Side-chain replacements in a minibinder directed at an HPr family phosphocarrier protein

Target, an HPr family phosphocarrier protein: MSKKSIVVTKVCEGHDNPIAELVQVACKFDSEITLESDNRKINAKSIMGIMAFNPSDGMSVDIVTKGDDEQEALVAIENFLVCE

Starting minibinder, 66 residues: KKAARLIKLIRMAVAAAGNYSISAIEEVMKALDEFAKKFPDNKEVARTVKELKAKLEKAKEAKEAQ

Backbone model:
């Protein structure tokens, strides 16, 4: 299991559809990917989950990954949310 | 209104399903079932869910054949 806390930055400025793109990134990996904030936990592979979670600039998010590719999954999700 | 935006987003996400892991394909199919439950009387939602699940099944079968 890998876990990292980040602050979302400018996720919307570089992407036409950031919610759909985040799901596409998450779905490349076998690991379970959970986003946690303010007692909310959502599956990063779920469009409806991501929409309800609504990651936005300045939001503190814990990225939790569990599986064989958990480290790669965590890096990919972090890079997307920090707009690198 | 809400359903139409979700349909567009879900179609975009599923377009990359050829790159998804098998476990992710299964998770996305579960998410589509939840989407259909949120809009049970919306014929466009039902049609979209059926179409996209069929695409996901084909992507899963292709990966299992590798």
């Amino acid at each position: 299991m890998s876990k990292k806390s980040i602050v979302v930055t400018k996720v919307c400025e570089g992407h036409d559809n950031p919610i759909a793109e985040l799901v596409q990134v998450a779905c490349k990996f076998d690991s379970e990917i959970t986003l946690e904030s303010d007692n909310r936990k959502i599956n990063a592979k779920s469009i409806m989950g991501i929409m309800a979670f609504n990651p936005s600039d300045g939001m503190s998010v814990d990225i939790v990954t569990k599986g064989d590719d958990e480290q790669e999954a965590l890096v990919a999700i972090e890079n997307f949310l920090v707009c690198e | 209104k809400k359903a139409a935006r979700l349909i567009k987003l879900i179609r975009m996400a599923v377009a990359a399903a050829g790159n998804y892991s098998i476990s992710a394909i299964e998770e996305v199919m579960k998410a589509l079932d939840e989407f259909a439950k949120k809009f049970p009387d919306n014929k466009e939602v039902a049609r979209t869910v059926k179409e996209l699940k069929a695409k996901l099944e084909k992507a899963k079968e292709a990966k299992e054949a590798q």

The site comprised two helical stretches of the target, one bearing Val23, Gln24 and Cys27 and the other Ile47, Met48 and Met51, bordered by Asn17, Phe29, Asp30, Asn43, Lys45 and Ser46. The binder faced it with its first two helices and the loop between them. All structures and changes in binding described here were computed predictions, not experimental observations. Each variant was compared with the parent sequence, meaning the best design up to that point.

Y20H was predicted to be strongly deleterious. In the parent sequence, Tyr20 of the binder loop lay against target Gln24 and Cys27, whereas the histidine variant could not be placed reliably on the target. The smaller, more polar ring may have covered this helical surface less well.

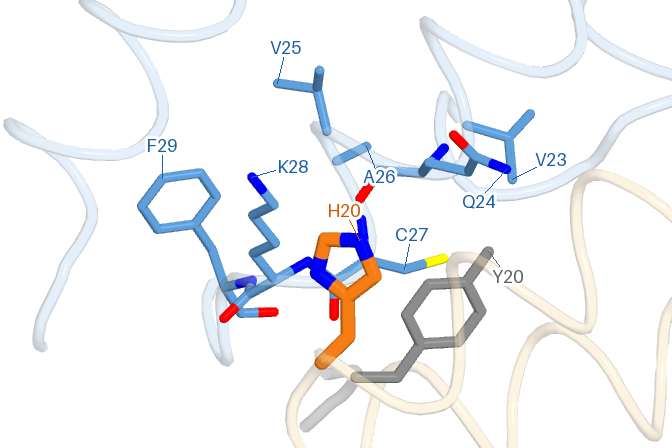
Y20H overlaid on the parent pose near target Gln24 and Cys27, with the old side chain in gray, the new one in orange and target residues in blue. In every panel, a dashed line is a polar contact in that particular model; a bond that most other predictions lack is treated as absent in the text.

With Y20N, predicted affinity fell sharply. No dependable binding pose emerged, which suggested that a short amide could not substitute for the broad tyrosine ring against target Gln24 and Cys27.

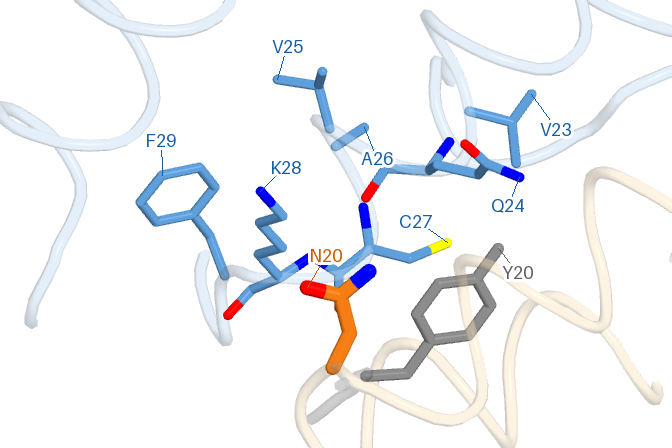
Y20N overlaid on the parent pose, with target residues Val23 through Phe29.

A13Q/S23K/A24M was far inferior by the score. Binder Ala13, in the first helix, had touched target Val23 and Ile47. In the binder's second helix, Ser23 had hydrogen-bonded to the backbone of target Asp30, and Ala24 had sat against target Cys27 and Lys45. All three replacements added bulk, so crowding was plausible, but the pose was too uncertain to locate the fault.

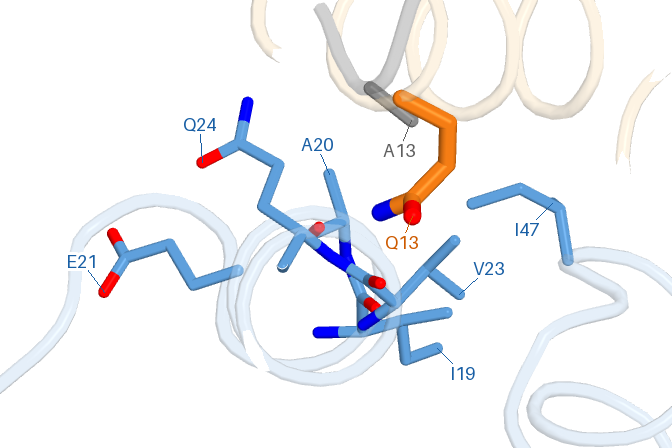
A13Q superimposed on the parent pose beside target Val23, Gln24 and Ile47.

Predicted affinity rose with K2M/A16S. Binder Ala16, in the first helix, had rested against target Gln24, and serine kept that contact while adding a hydrogen bond. Met2, near the binder's amino terminus, grazed target Met51, where lysine had made no lasting contact. A salt bridge also appeared between binder Glu27 and target Lys45. Neither replacement could be credited alone, and both entered the parent sequence.

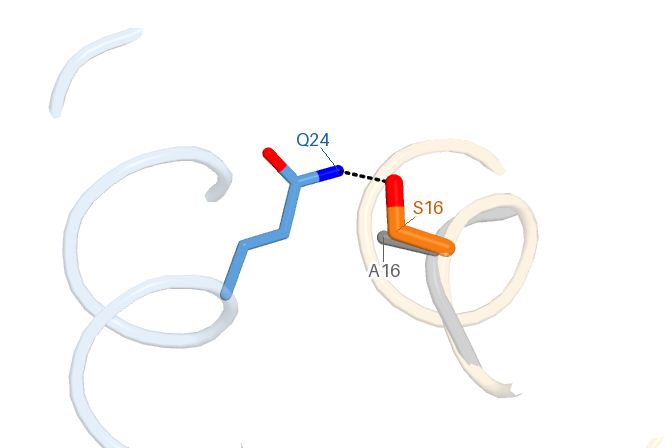
A16S and target Gln24.

I10F/A13L/S16E, all in the first helix, was predicted to be neutral and was not retained. Binder Phe10 met target Ile47 as isoleucine had, Leu13 kept target Val23 but exchanged Ile47 for Gln24, and Glu16 gave up the hydrogen bond to target Gln24. The Glu27 salt bridge to target Lys45 disappeared, as did the contact of binder Phe35 with target Met48. Added hydrophobic surface may have balanced these losses.

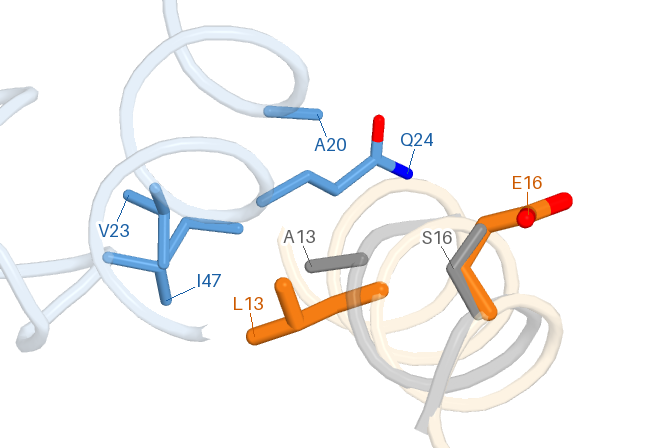
A13L and S16E with target Ala20, Val23, Gln24 and Ile47.

The loop variant Y20M/S21V was predicted to be severely damaging. Binder Ser21 had made a backbone-to-backbone hydrogen bond with target Cys27 and further hydrogen bonds to target Asp30 and the Phe29 backbone. Valine lacks the hydroxyl, methionine lacks the ring of Tyr20, and no reliable complex was obtained. Given the earlier single replacements, loss of the tyrosine might have sufficed.

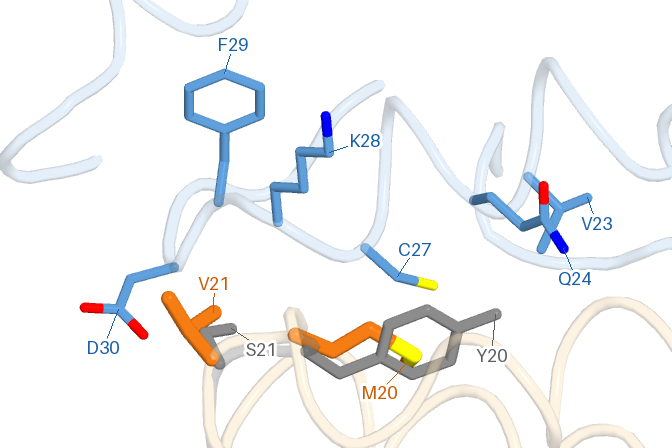
S21V and Y20M overlaid on the parent pose near target Gln24, Cys27, Phe29 and Asp30.

I10A lowered predicted affinity. Isoleucine had packed against target Ile47, which alanine scarcely reached. Although binder Met12 gained target Ala20, binder Leu9, Ala13 and Ser21 lost packing with target Met51, Val23 and Asp30, respectively. A large hydrophobic residue at position 10 therefore seemed to help seat the first helix.

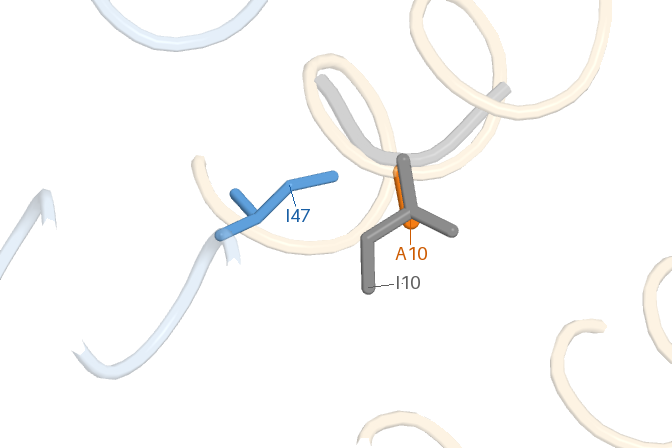
I10A and target Ile47.

A13L alone was predicted to be deleterious. Alanine had contacted target Val23 and Ile47, whereas leucine contacted Val23 and Gln24, and the salt bridge from binder Glu27 to target Lys45 was lost. In this background the larger side chain apparently could not fit without giving up other contacts. The neutral triple variant implied that I10F and S16E had, between them, offset this cost.

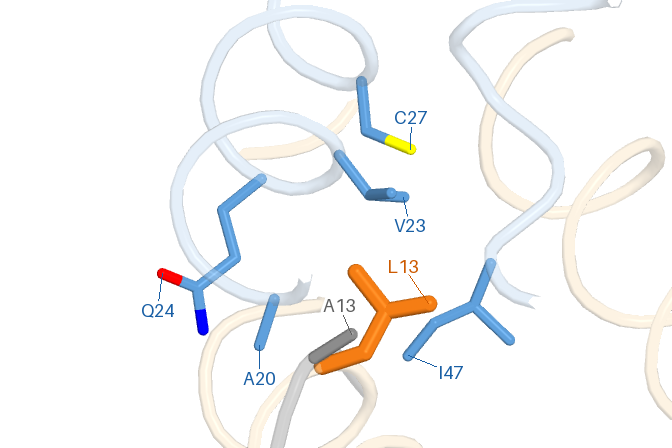
A13L among target Ala20, Val23, Gln24, Cys27 and Ile47.

S16E/A31E/E61K was superior by the score and became the parent sequence. Binder Ala31, in the second helix, had only brushed target Ser46. Glu31 lay along target Ser46, Ile47 and Met48, hydrogen-bonding to the serine and to the backbone of the other two. A carboxylate suits the start of a helix, where backbone NH groups lack partners, so this capping was the likeliest source of the gain, although it was not isolated. Binder Glu16 still touched target Gln24 but without the hydrogen bond, and position 61, in the third helix, stayed out of contact. Binder Ala13 and Glu27 lost packing with target Val23 and Lys45, respectively.

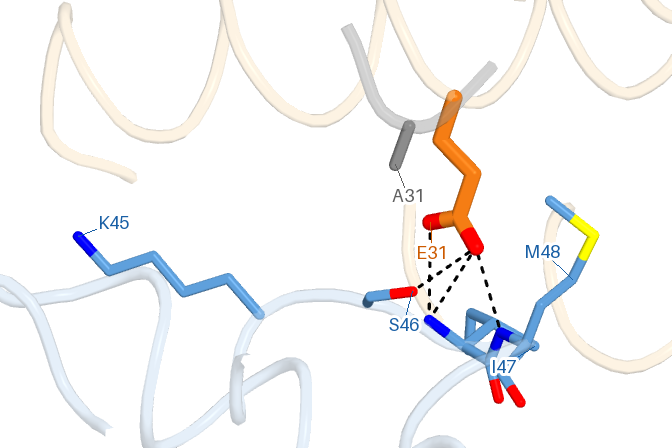
A31E with target Lys45, Ser46, Ile47 and Met48.

A13L, repeated in this background, was predicted to be beneficial and was kept. Here alanine had reached only target Ile47, and leucine held that contact while adding Val23 and Gln24. Binder Met12 gained target Ala20, while binder Glu16 drew back from Gln24. The same replacement thus had opposite effects in two parent sequences, perhaps because only now did it extend the hydrophobic contact without sacrificing target Ile47.

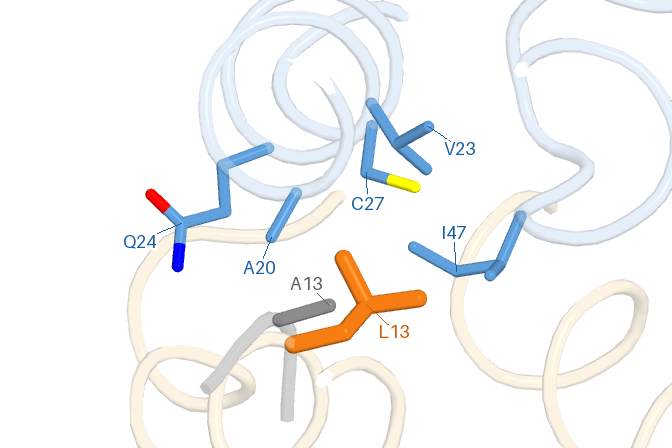
A13L beside target Ala20, Val23, Gln24, Cys27 and Ile47.

Predicted affinity was much lower for L9I/S21F/E27M. Binder Phe21 lay against target Lys28, Phe29 and Asp30 but lacked the serine's hydrogen bonds to the target backbone. Binder Met27, in the second helix, touched target Asn43 and Lys45 without the glutamate's hydrogen bond to Asn43. In the first helix, Ile9 kept target Ile47 but traded Met51 for Ile19 and Ala20. Binder Tyr20 and Ala24 also parted from target Gln24 and Lys45, respectively. The new nonpolar contacts apparently did not repay the lost hydrogen bonds.

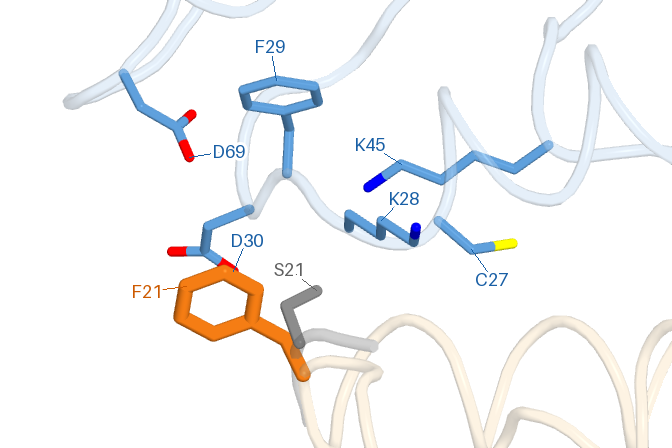
S21F with target Cys27, Lys28, Phe29 and Asp30.

S21L/A24I was predicted to be highly damaging. No trustworthy pose was found even though binder Tyr20 remained. Leucine removed the hydroxyl beside target Phe29 and Asp30, and the branched isoleucine may have been too large where alanine had fitted against target Cys27 and Lys45.

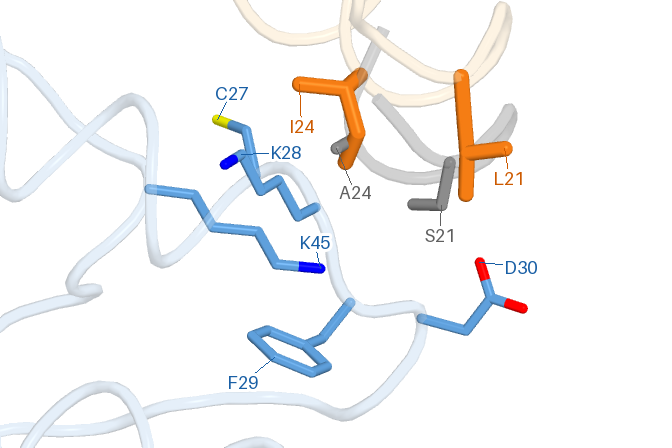
S21L and A24I superimposed on the parent pose near target Cys27, Phe29, Asp30 and Lys45.

With I22T/S23A/E27I, in the second helix, predicted affinity fell steeply. Binder Ala23 lost the serine's hydrogen bond to target Asp30, and Ile27 leaned on target Lys45 instead of bonding to Asn43. Position 22 had no persistent contact before or after. Binder Ile10 and Leu13 both lost target Ile47, suggesting that the polar contacts had helped to position the neighboring helix as well.

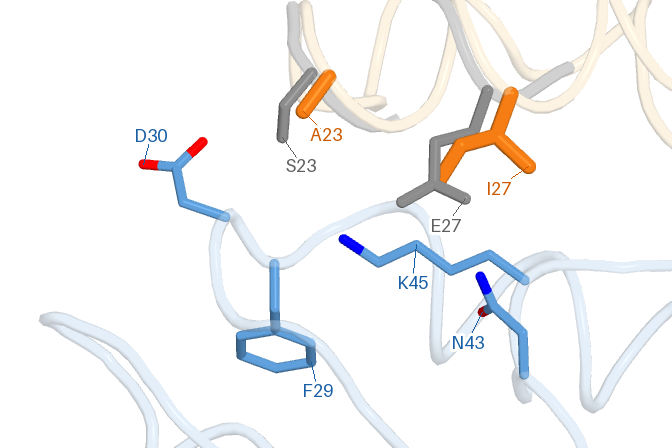
E27I and S23A with target Phe29, Asp30, Asn43 and Lys45.

Y20K was markedly inferior by the score. The tyrosine had still covered target Gln24 and Cys27, and without it the binder again had no well-defined placement. A flexible, charged chain was presumably a poor substitute for the flat ring.

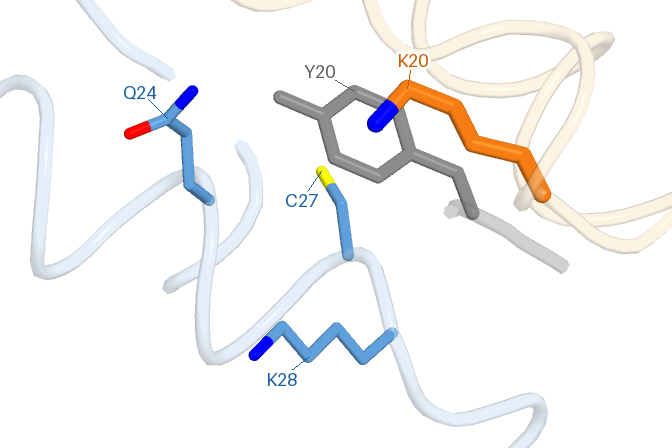
Y20K overlaid on the parent pose near target Gln24, Cys27 and Lys28.

I10F on its own was predicted to be advantageous and was carried forward. Phenylalanine, like isoleucine, rested on target Ile47, and binder Glu27 regained its salt bridge with target Lys45. Together with I10A, this suggested that a larger hydrophobic surface suited position 10.

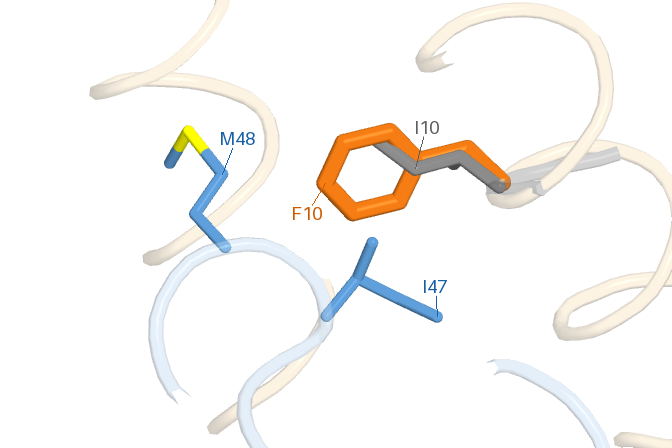
I10F with target Ile47 and Met48.

E16T was predicted to be tolerated, with no clear gain, so the parent sequence kept Glu16. Both side chains made only glancing contact with target Gln24, which probably explained the lack of effect.

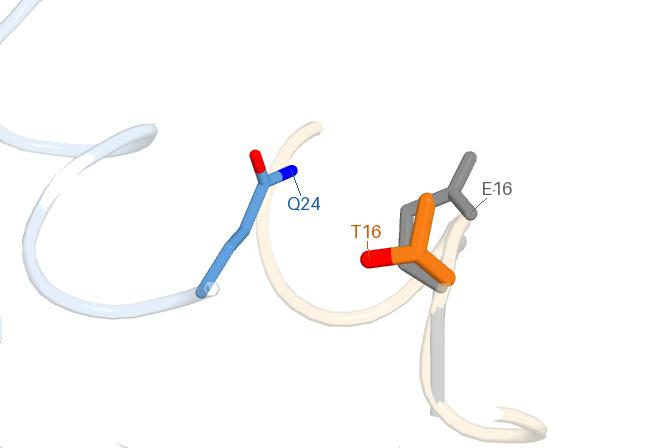
E16T and target Gln24.

V28Y/K38W, in the second helix, gave much lower predicted affinity. Binder Val28 had just reached target Cys27 and Lys45, whereas tyrosine pressed against Val23, Cys27 and Ile47. Binder Trp38 contacted target Met48 as lysine had. Meanwhile, binder Ser21 and Ser23 lost their hydrogen bonds to the backbone of target Phe29 and Asp30, respectively, and Ser21 its packing with Asp30. The added bulk may have levered the serines away from the target.

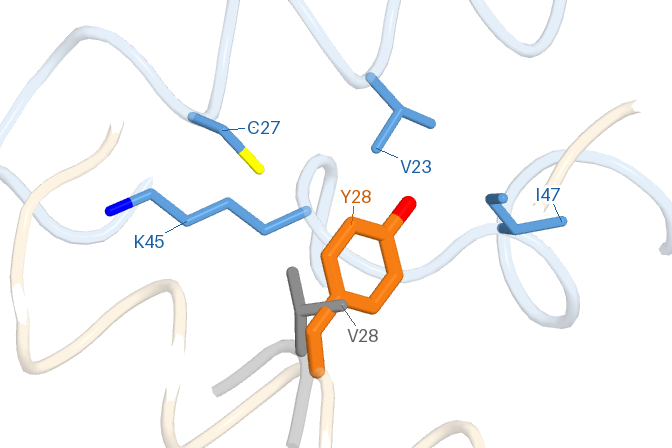
V28Y among target Val23, Cys27, Lys45 and Ile47.

M12D/E27N/E31S was predicted to be strongly deleterious. Binder Met12, in the first helix, had contacted target Asn17 and Ala20, with a backbone hydrogen bond to Gln24. Binder Glu27 had engaged target Asn43 and Lys45, and Glu31 had capped the target helix at Ile47. The shorter side chains probably could not preserve these interactions, but no reliable pose was available to separate their effects.

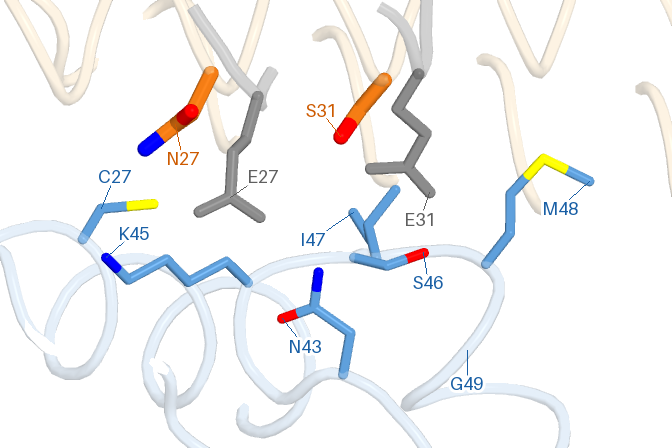
E31S and E27N overlaid on the parent pose near target Asn43, Lys45, Ser46, Ile47 and Met48.

The best design overall carried K2M/I10F/A13L/A16E/A31E/E61K relative to the start. Its predicted affinity was far higher, and its interface was modelled with confidence.

Final sequence: KMAARLIKLFRMLVAEAGNYSISAIEEVMKELDEFAKKFPDNKEVARTVKELKAKLEKAKKAKEAQ

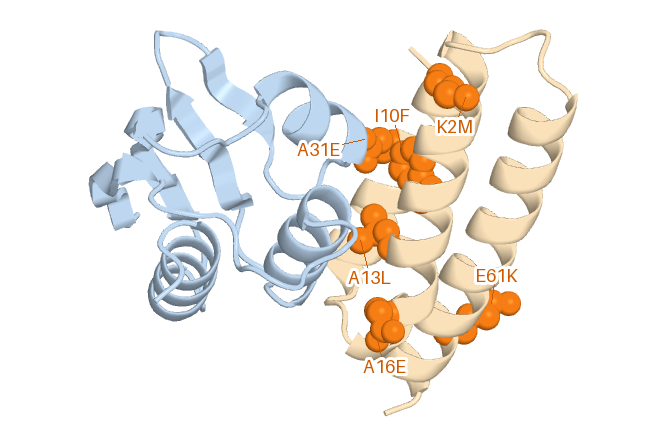
The final complex, with the target in pale blue, the binder in pale orange and side chains that differ from the start as orange spheres.

For this target, the predictions favored a hydrophobic patch held between polar anchors. The binder's first helix supplied the patch, with Phe10 on target Ile47 and Leu13 across target Val23, Gln24 and Ile47, although leucine helped only where it kept Ile47. Binder Leu6, Leu9 and Met12 extended this surface. In the binder loop, Tyr20 over target Gln24 and Cys27 was strongly preferred to histidine, asparagine or lysine.

The favored anchors, inferred from variants with several replacements, were serines at binder positions 21 and 23 for target Phe29 and Asp30, glutamate at 27 for target Asn43 and Lys45, and glutamate at 31 for target Ser46 and the backbone of Ile47 and Met48. Binder position 16 was more permissive. The predictions disfavored replacing the loop tyrosine, shrinking position 10, exchanging the anchors for nonpolar or shorter side chains, and adding bulk at positions 24 and 28.